Designing a minibinder against a family 28 glycosyl transferase domain

An arginine marked this site, sitting on a target loop with both an aspartate and a lysine of the starting binder close by. The target was a glycosyl transferase family 28 C-terminal domain-containing protein from the Terrabacteria group, and the binder was a helical, 79-residue design. Every structure and binding outcome here was computed, not measured.

Target: MRIEMIFVAVGTTDFDDLVQTVDRFCPTLGEDVVMQIGHGHYEPQYARFFRFAPSLKPYYKSSSLVVAHGGLGTTIEVLEQGKPLVSVSNHDRYDRHQDDLLEILEAEGYLLWCRELSQLPEAIEQARRTTFKRYDRPECRIAEVIKDYLADYRGK

Starting binder: GKEKEFKFLENFIKEGVIGTTRREKLKFFEMLYDILKDPELKKFFKKTLKEYVKEGKSEKFEKNPKYKYVFDMIKDILD

Predicted starting complex, target first:
């Protein structure tokens, strides 16, 4: 029997509060829960976990929903995979840019920003019922432009 | 040398001060992601930023809220 998976991603840092919060209620979920816990100290009791992987894309592909920290890299990466996303700002990295990013993306309909960890069960349920806007944008050549500039700059 | 790379980093941060509209902010986030997902550029920024901080040059950006915002975003995505 196929069981849906929820993937939890905290990136390369730690987010013990998020991991512990989800682990505590994951037995009440119908899905299997797999977590990337990074450098975190809390090790899940119910969910499967790992610290690092060469790529998170296999986990995104296997998931029906992603719960993640509000880092720019992780957020865009998940949205590009077309997965429902519940995002939480990391209070250890609490500054305005994660909140700004999540506010904008939620307002545009790309994800659900869960502002309080205690609301995560409700946020996950809401995300299951939500049809999020498809995050689709053309590729940008800005990286190639900058690399050409830097090659010329160093060569002089 | 390093002086040229530091100057590029400084100018990038200064010119990276984002606009005030939601659309302008999102465009800047997307641009930054596109730049730093490139393996060569990620390595360049990571190395250059690390040396810049180690030499004590970052204080002027850390003390100015507008530049600190951009400076911190770059550090965040590089980690």
């Amino acid at each position: 029997m196929r069981i849906e998976m929820i993937f939890v991603a905290v990136g390369t840092t730690d987010f013990d509060d998020l991991v512990q919060t989800v682990d505590r209620f994951c037995p009440t979920l119908g899905e299997d829960v797999v977590m990337q816990i990074g450098h975190g100290h809390y090790e899940p009791q119910y969910a499967r976990f790992f610290r690092f992987a060469p790529s998170l894309k296999p986990y995104y592909k296997s998931s029906s929903l992603v719960v993640a920290h509000g880092g720019l890299g992780t957020t865009i990466e998940v949205l590009e995979q077309g997965k429902p996303l519940v995002s939480v700002s990391n209070h250890d990295r609490y500054d305005r840019h994660q909140d700004d990013l999540l506010e904008i993306l939620e307002a545009e309909g790309y994800l659900l920003w869960c502002r309080e960890l205690s609301q995560l069960p409700e946020a996950i349920e809401q995300a299951r019922r939500t049809t999020f806007k498809r995050y689709d944008r053309p590729e940008c050549r800005i990286a190639e432009v900058i690399k050409d500039y830097l090659a010329d700059y160093r060569g002089k | 040398g390093k002086e040229k790379e530091f100057k590029f980093l400084e100018n990038f941060i200064k010119e990276g001060v984002i606009g005030t509209t939601r659309r302008e902010k999102l465009k800047f986030f997307e641009m930054l992601y596109d730049i730093l997902k490139d393996p060569e550029l990620k390595k360049f920024f990571k190395k250059t930023l690390k040396e810049y901080v180690k030499e004590g040059k970052s204080e002027k950006f850390e003390k100015n809220p507008k530049y600190k915002y951009v400076f911190d975003m770059i550090k965040d995505i590089l980690d």

Each variant was built on the incumbent, the best design so far, and compared with it. Substituted residues belong to the binder, and the partners they touch to the target.

1. E5->D + D34->R. E5, in the first helix, had formed a salt bridge with target R154, and D34, in the second, with R137. Predicted binding moved upward, and this variant became the incumbent. D5 hydrogen-bonded to Y149, while R34 packed on C140 and I142. That packing may have offset placing a positive charge beside R137, though neither substitution could be credited alone.

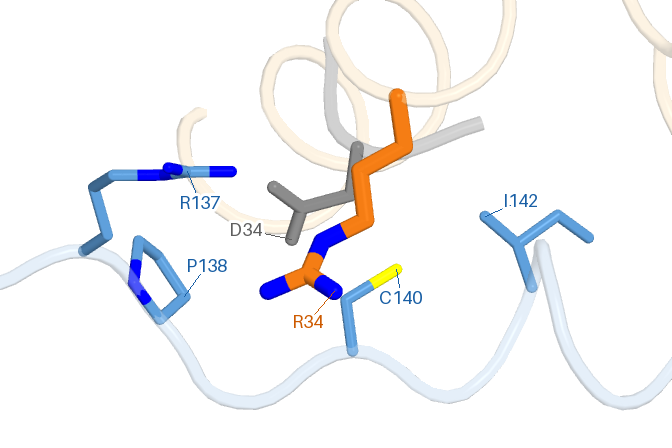
D34->R near target R137, C140 and I142, with the old side chain gray, the new one orange and target residues blue. In every panel, a dashed line is a polar contact in that particular model; only those that persist from model to model count as bonds in the text.

2. K4->R + M31->Q + V53->E. K4 had rested on target Y149 and M31 on C140 and I142, while V53 had no steady partner. Predicted affinity came out ahead, and all three were carried forward. R4 added a backbone hydrogen bond to Y149 and a salt bridge with D152, Q31 kept the methionine's partners, and E53 stayed off the interface. The new bridge was a possible contributor, but was not isolated.

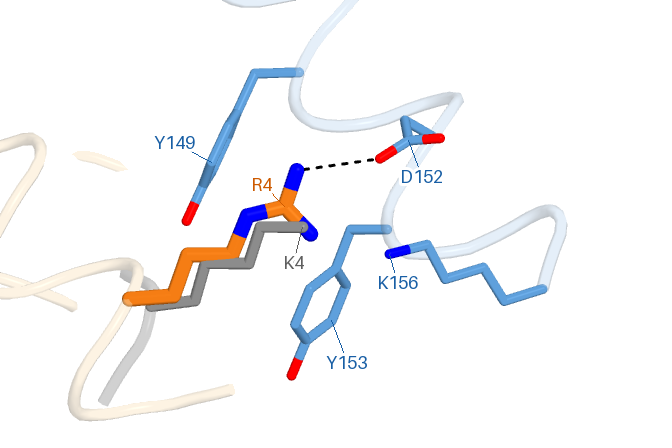
K4->R beside target Y149, D152 and Y153.

3. K27->R + R34->E + L41->A. K27 had grazed target P138 and E139, R34 lay beside R137, and L41, in the third helix, packed on A143, I146 and K147. Modelled binding was greatly diminished. R27 remained peripheral and E34 bridged to R137, but A41 scarcely reached I146 and L150. Lost hydrophobic packing at 41 seemed the likeliest cause.

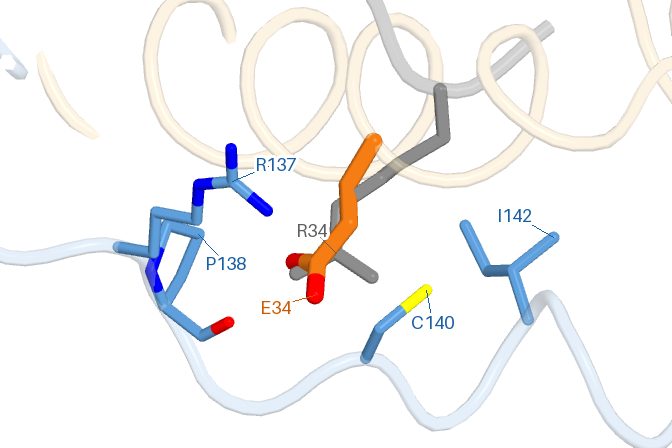
R34->E near target R137, C140 and I142.

4. K27->R + R34->E. These again replaced the lysine skimming the target loop and the arginine on C140 and I142. Predicted recognition was about equal to the incumbent's, and the incumbent stayed. E34 gained a bridge to R137 as binder E30 lost its own, perhaps an even trade. The comparison also singled out L41->A as the damaging substitution in variant 3.

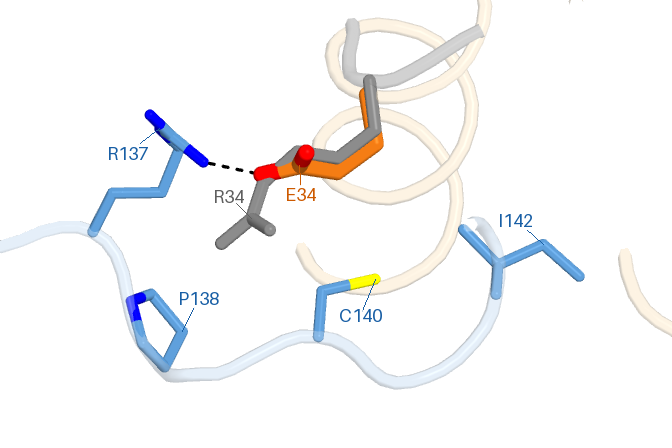
R34->E beside target R137, P138, C140 and I142.

5. K27->R + L41->A + K46->L. K27 had been marginal, L41 had lain against the target helix bearing I146, and K46 had no lasting contact. The variant was dropped, with far worse predicted binding. No reliable pose emerged. Shortening L41 probably explained much of this, although K46->L might have contributed.

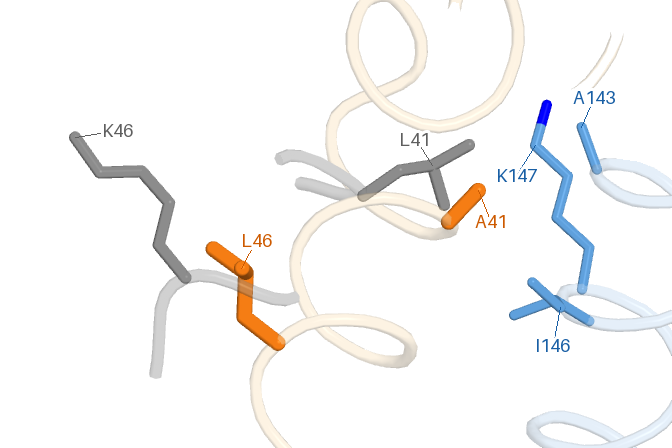
L41->A + K46->L, with target A143, I146 and K147.

6. K37->R + Y69->N + M73->S. K37 had paired with target E77. In the fifth helix, Y69 and M73 had packed on H97, with Y69 also hydrogen-bonding to D100. Predicted binding went sharply downward, and the binder could not be placed with confidence. Two small polar residues may have left H97 poorly covered, but the three effects were inseparable.

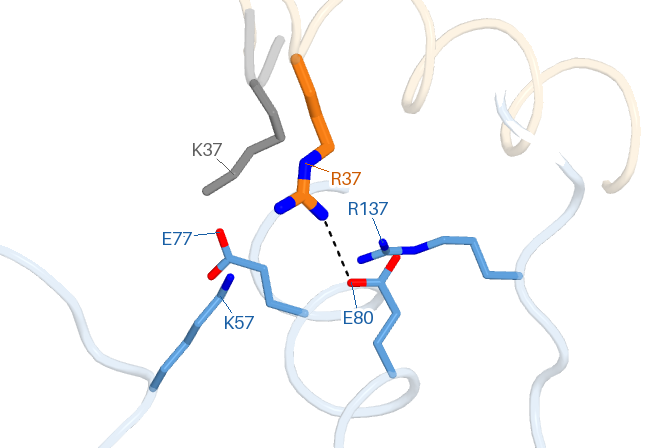
K37->R near target E77, E80 and R137.

7. Y33->M + D76->Q. Y33 had packed on target L72, G73, I76 and R137, and D76 had sat near the like-charged D95. Expected affinity came out far behind, with no dependable model of the complex. Since removing a like charge should have been benign, suspicion fell on exchanging a broad ring for a flexible methionine.

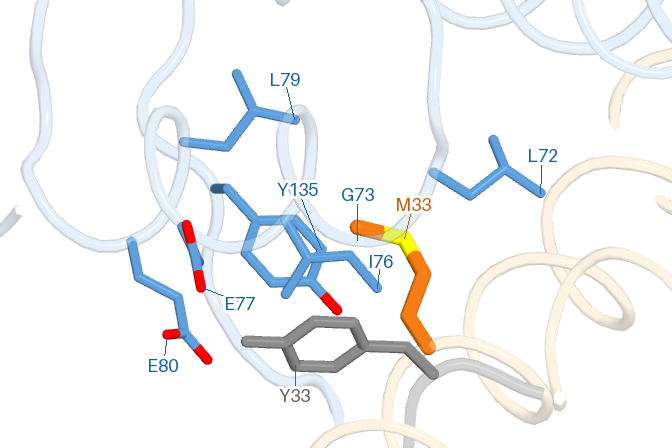
Y33->M against target L72, G73 and I76.

8. R34->E + E59->K. R34 had covered target C140 and I142, whereas E59, in the fourth helix, had no steady partner. Modelled binding was diminished. E34 again took the R137 bridge from binder E30, and K59 made no stable contact. Because E34 had been tolerated in variant 4, E59->K was the likelier cause, though the contacts did not show why.

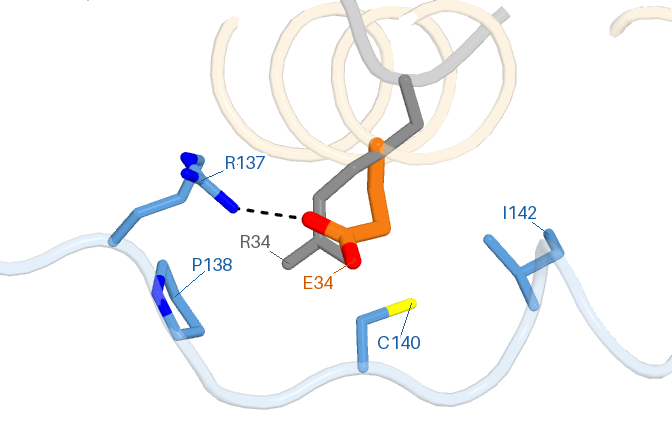
R34->E with target R137, C140 and I142.

9. R4->K + D5->E + R34->D. These restored starting residues where R4 and D5 had engaged target Y149, R4 had bridged to D152, and R34 had packed near R137. Predicted recognition roughly matched that of the incumbent, which was retained. K4 lacked the D152 bridge, E5 reached Y153, and D34 paired with R137. With Q31 and E53 present, then, the arginines and D5 appeared collectively dispensable, cautioning against crediting the earlier gains to their contacts.

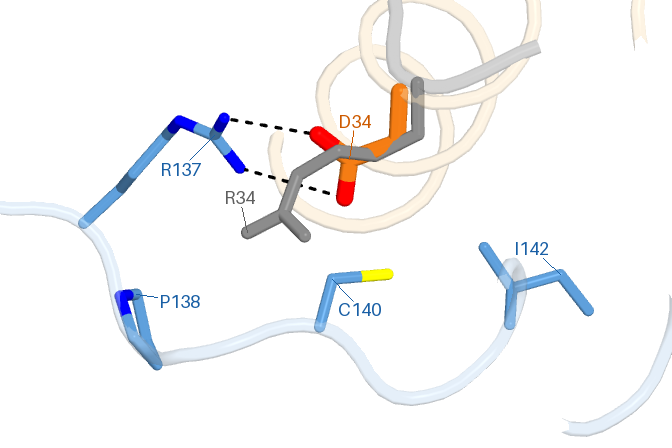
R34->D near target R137 and C140.

10. G1->S + L41->A. The terminal G1 had only brushed target Y153, while L41 had nestled against A143, I146 and K147. This one was dropped, its expected binding far weaker and its placement uncertain. As in variants 3 and 5, alanine was probably too short to replace the leucine's packing.

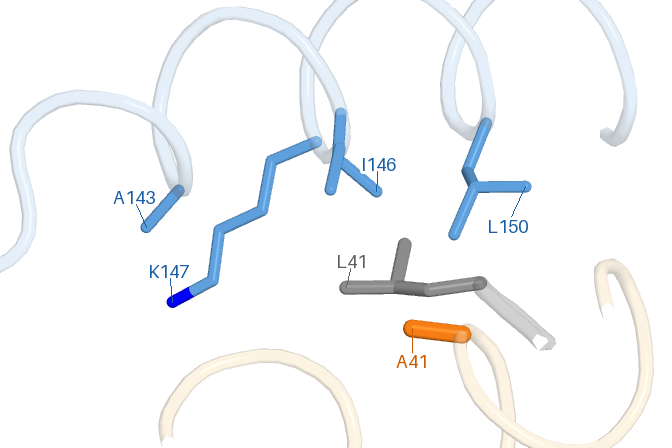
L41->A facing target A143, I146, K147 and L150.

11. F8->I + D38->Q + E40->N. F8 had packed on target V145, I146 and Y149, D38 had bridged to K147, and E40 had touched L150 and bridged to R154. Predicted binding fell steeply. I8 no longer reached V145, and the neutral amides hardly met their partners. Reduced packing and lost charge pairing could both have mattered.

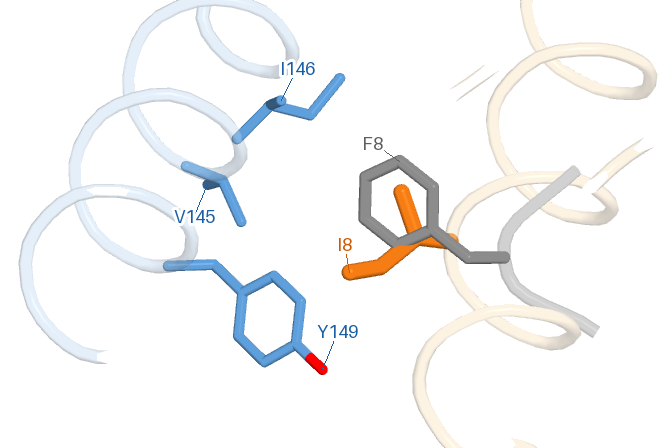
F8->I against target V145, I146 and Y149.

12. I35->N + L36->V + E40->Y. I35 had packed on target I146, L36 had just reached G73, and E40 had paired with R154. Computed affinity came out well behind, by a large margin and without a trustworthy pose. A polar amide against I146 and the removal of the acid facing R154 were both plausible liabilities.

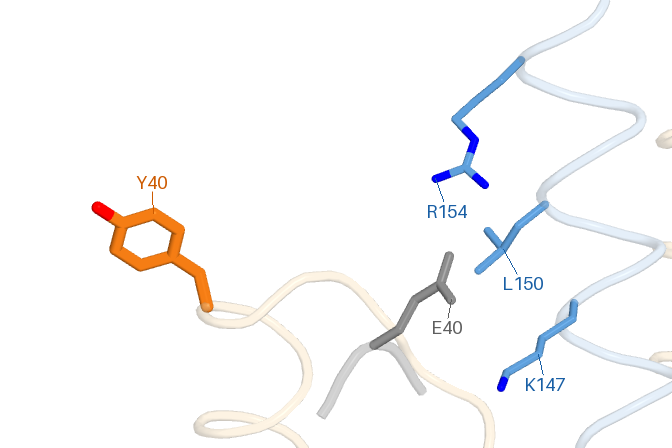
E40->Y, laid onto the earlier design's pose, near target K147, L150 and R154.

13. R4->L + Y33->F + R34->L. R4 had bridged to target D152, Y33 had spanned L72, G73, I76 and R137, and R34 had covered C140 and I142. Modelled binding was severely diminished. L4 packed on Y149 and Y153, L34 kept only C140, and F33 traded R137 for E77 and E80. The tyrosine hydroxyl may have suited that charged rim, but either leucine could also have hurt.

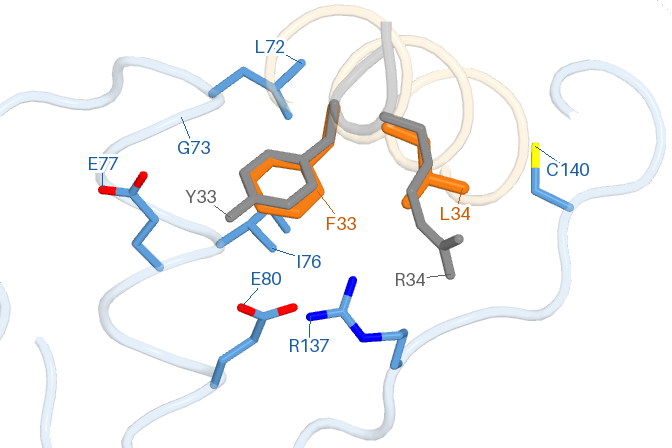
Y33->F + R34->L among target L72, I76, E77, E80, R137 and C140.

14. D5->N + E30->L. D5 had packed on and hydrogen-bonded to target Y149. E30 had lain along R137, P138 and C140, bridging to the arginine. Predicted recognition was much poorer. N5 kept hydrogen bonding to Y149, while L30 turned to I76 and Y135. Variants 4 and 9 had tolerated losing the E30 bridge with an acid at 34, so leaving R137 without either acidic partner may have been the problem.

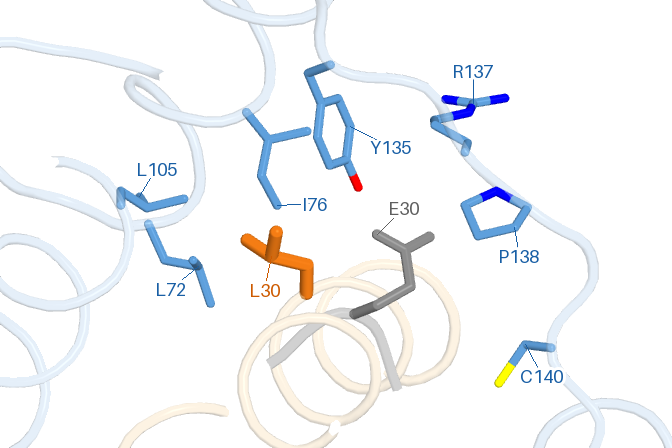
E30->L near target I76, Y135, R137 and C140.

15. D5->F + Q31->Y + L41->E. D5 had engaged target Y149, Q31 had rested on C140 and I142, and L41 on A143, I146 and K147. The variant was dropped for far weaker predicted binding, and no convincing complex formed. A carboxylate in the leucine's hydrophobic seat was an obvious suspect, although the new rings might also have crowded the interface.

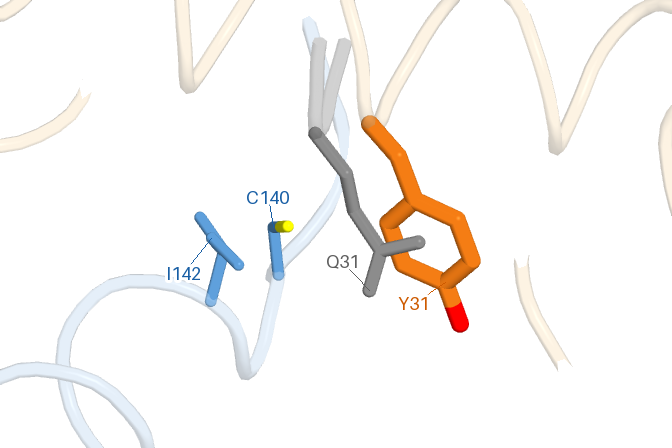
Q31->Y beside target C140 and I142.

16. G1->S + K27->R. G1 had lightly touched target Y153, and K27 the loop residues P138 and E139. Predicted binding showed no real movement, so the incumbent remained. Both replacements kept the same glancing contacts, as expected of tolerant edge positions. This strengthened the case against L41->A in variant 10.

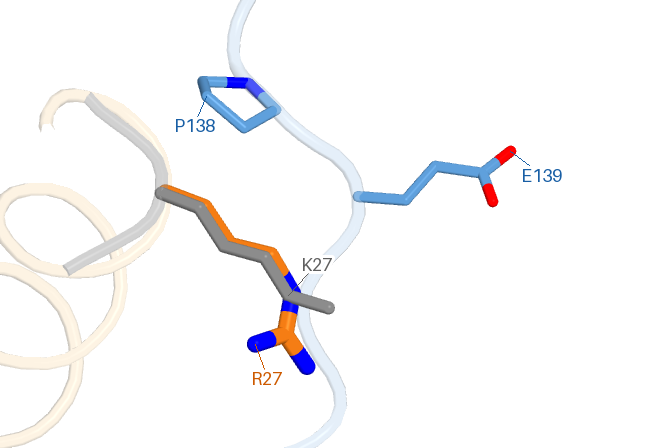
K27->R near target P138 and E139.

17. F12->V + R22->K. F12 had packed on target I142, and R22 on I104 and E108, with a salt bridge to the latter. Expected affinity came out far behind. The binder shifted, V12 had no steady contact, and K22 paired with D100 instead. Losing either the ring or the arginine's reach could have unsettled the pose.

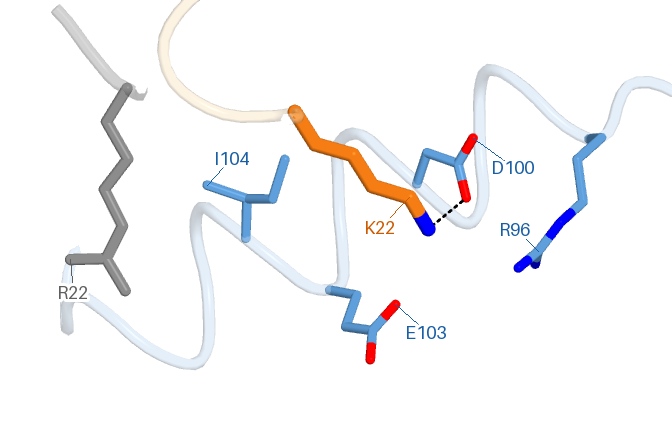
R22->K, with the old binder laid onto the new pose, near target D100, E103 and I104.

18. F8->W + L26->Y + Q31->M. F8 had fitted against target V145, I146 and Y149, L26 against I104 and L105, and Q31 against C140 and I142. Modelled binding was heavily diminished, and the pose was unresolved. Methionine had occupied 31 in earlier bound models, so overfilling at 8 or 26 seemed more likely.

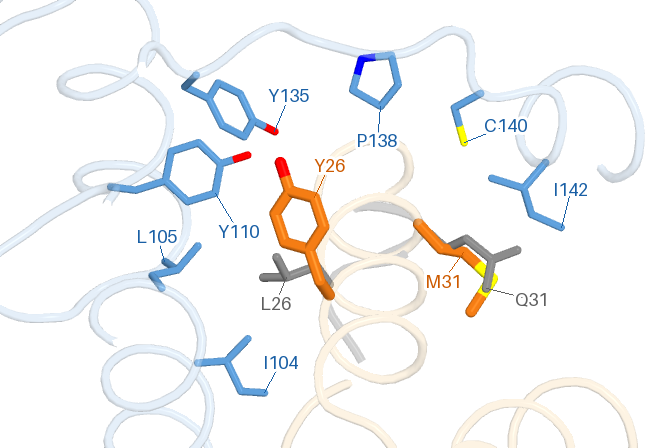
L26->Y + Q31->M near target I104, L105, C140 and I142.

The best design overall was variant 2, carrying K4->R + E5->D + M31->Q + D34->R + V53->E. Its predicted binding was far better than the starting design's, and its interface was confidently modelled.

Final binder: GKERDFKFLENFIKEGVIGTTRREKLKFFEQLYRILKDPELKKFFKKTLKEYEKEGKSEKFEKNPKYKYVFDMIKDILD

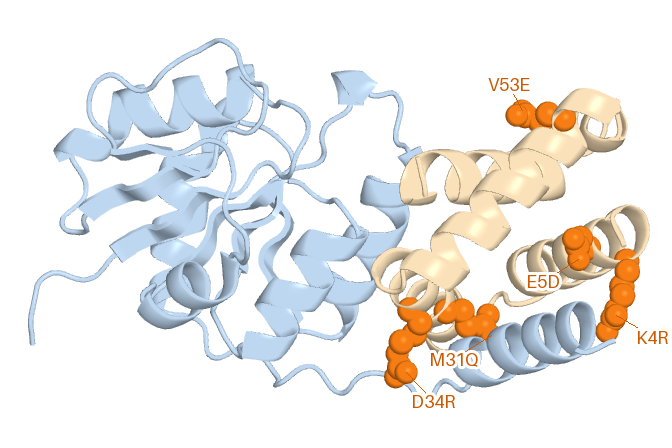
The whole final complex, with the target pale blue, the binder pale orange and side chains that differ from the start as orange spheres.

The predictions favored closely fitted hydrophobic side chains along the target helix bearing I142, I146 and Y149. Binder L41 had the clearest support, with F8, F12 and I35 implicated only through combined substitutions. Similar evidence favored binder Y33 on target L72 and I76, L26 on I104 and L105, and Y69 and M73 on H97. Around this packing, the models favored an acid at binder 30 or 34 for target R137, acids at 38 and 40 for K147 and R154, and arginine at 22 for E108. Binder positions 1, 4, 5 and 27 tolerated some conservative exchanges, and 34 accepted either charge. The predictions argued most firmly against shrinking L41, and more tentatively against enlarging the fitted hydrophobic residues, making them polar, or stripping away the acids that faced the target's basic side chains.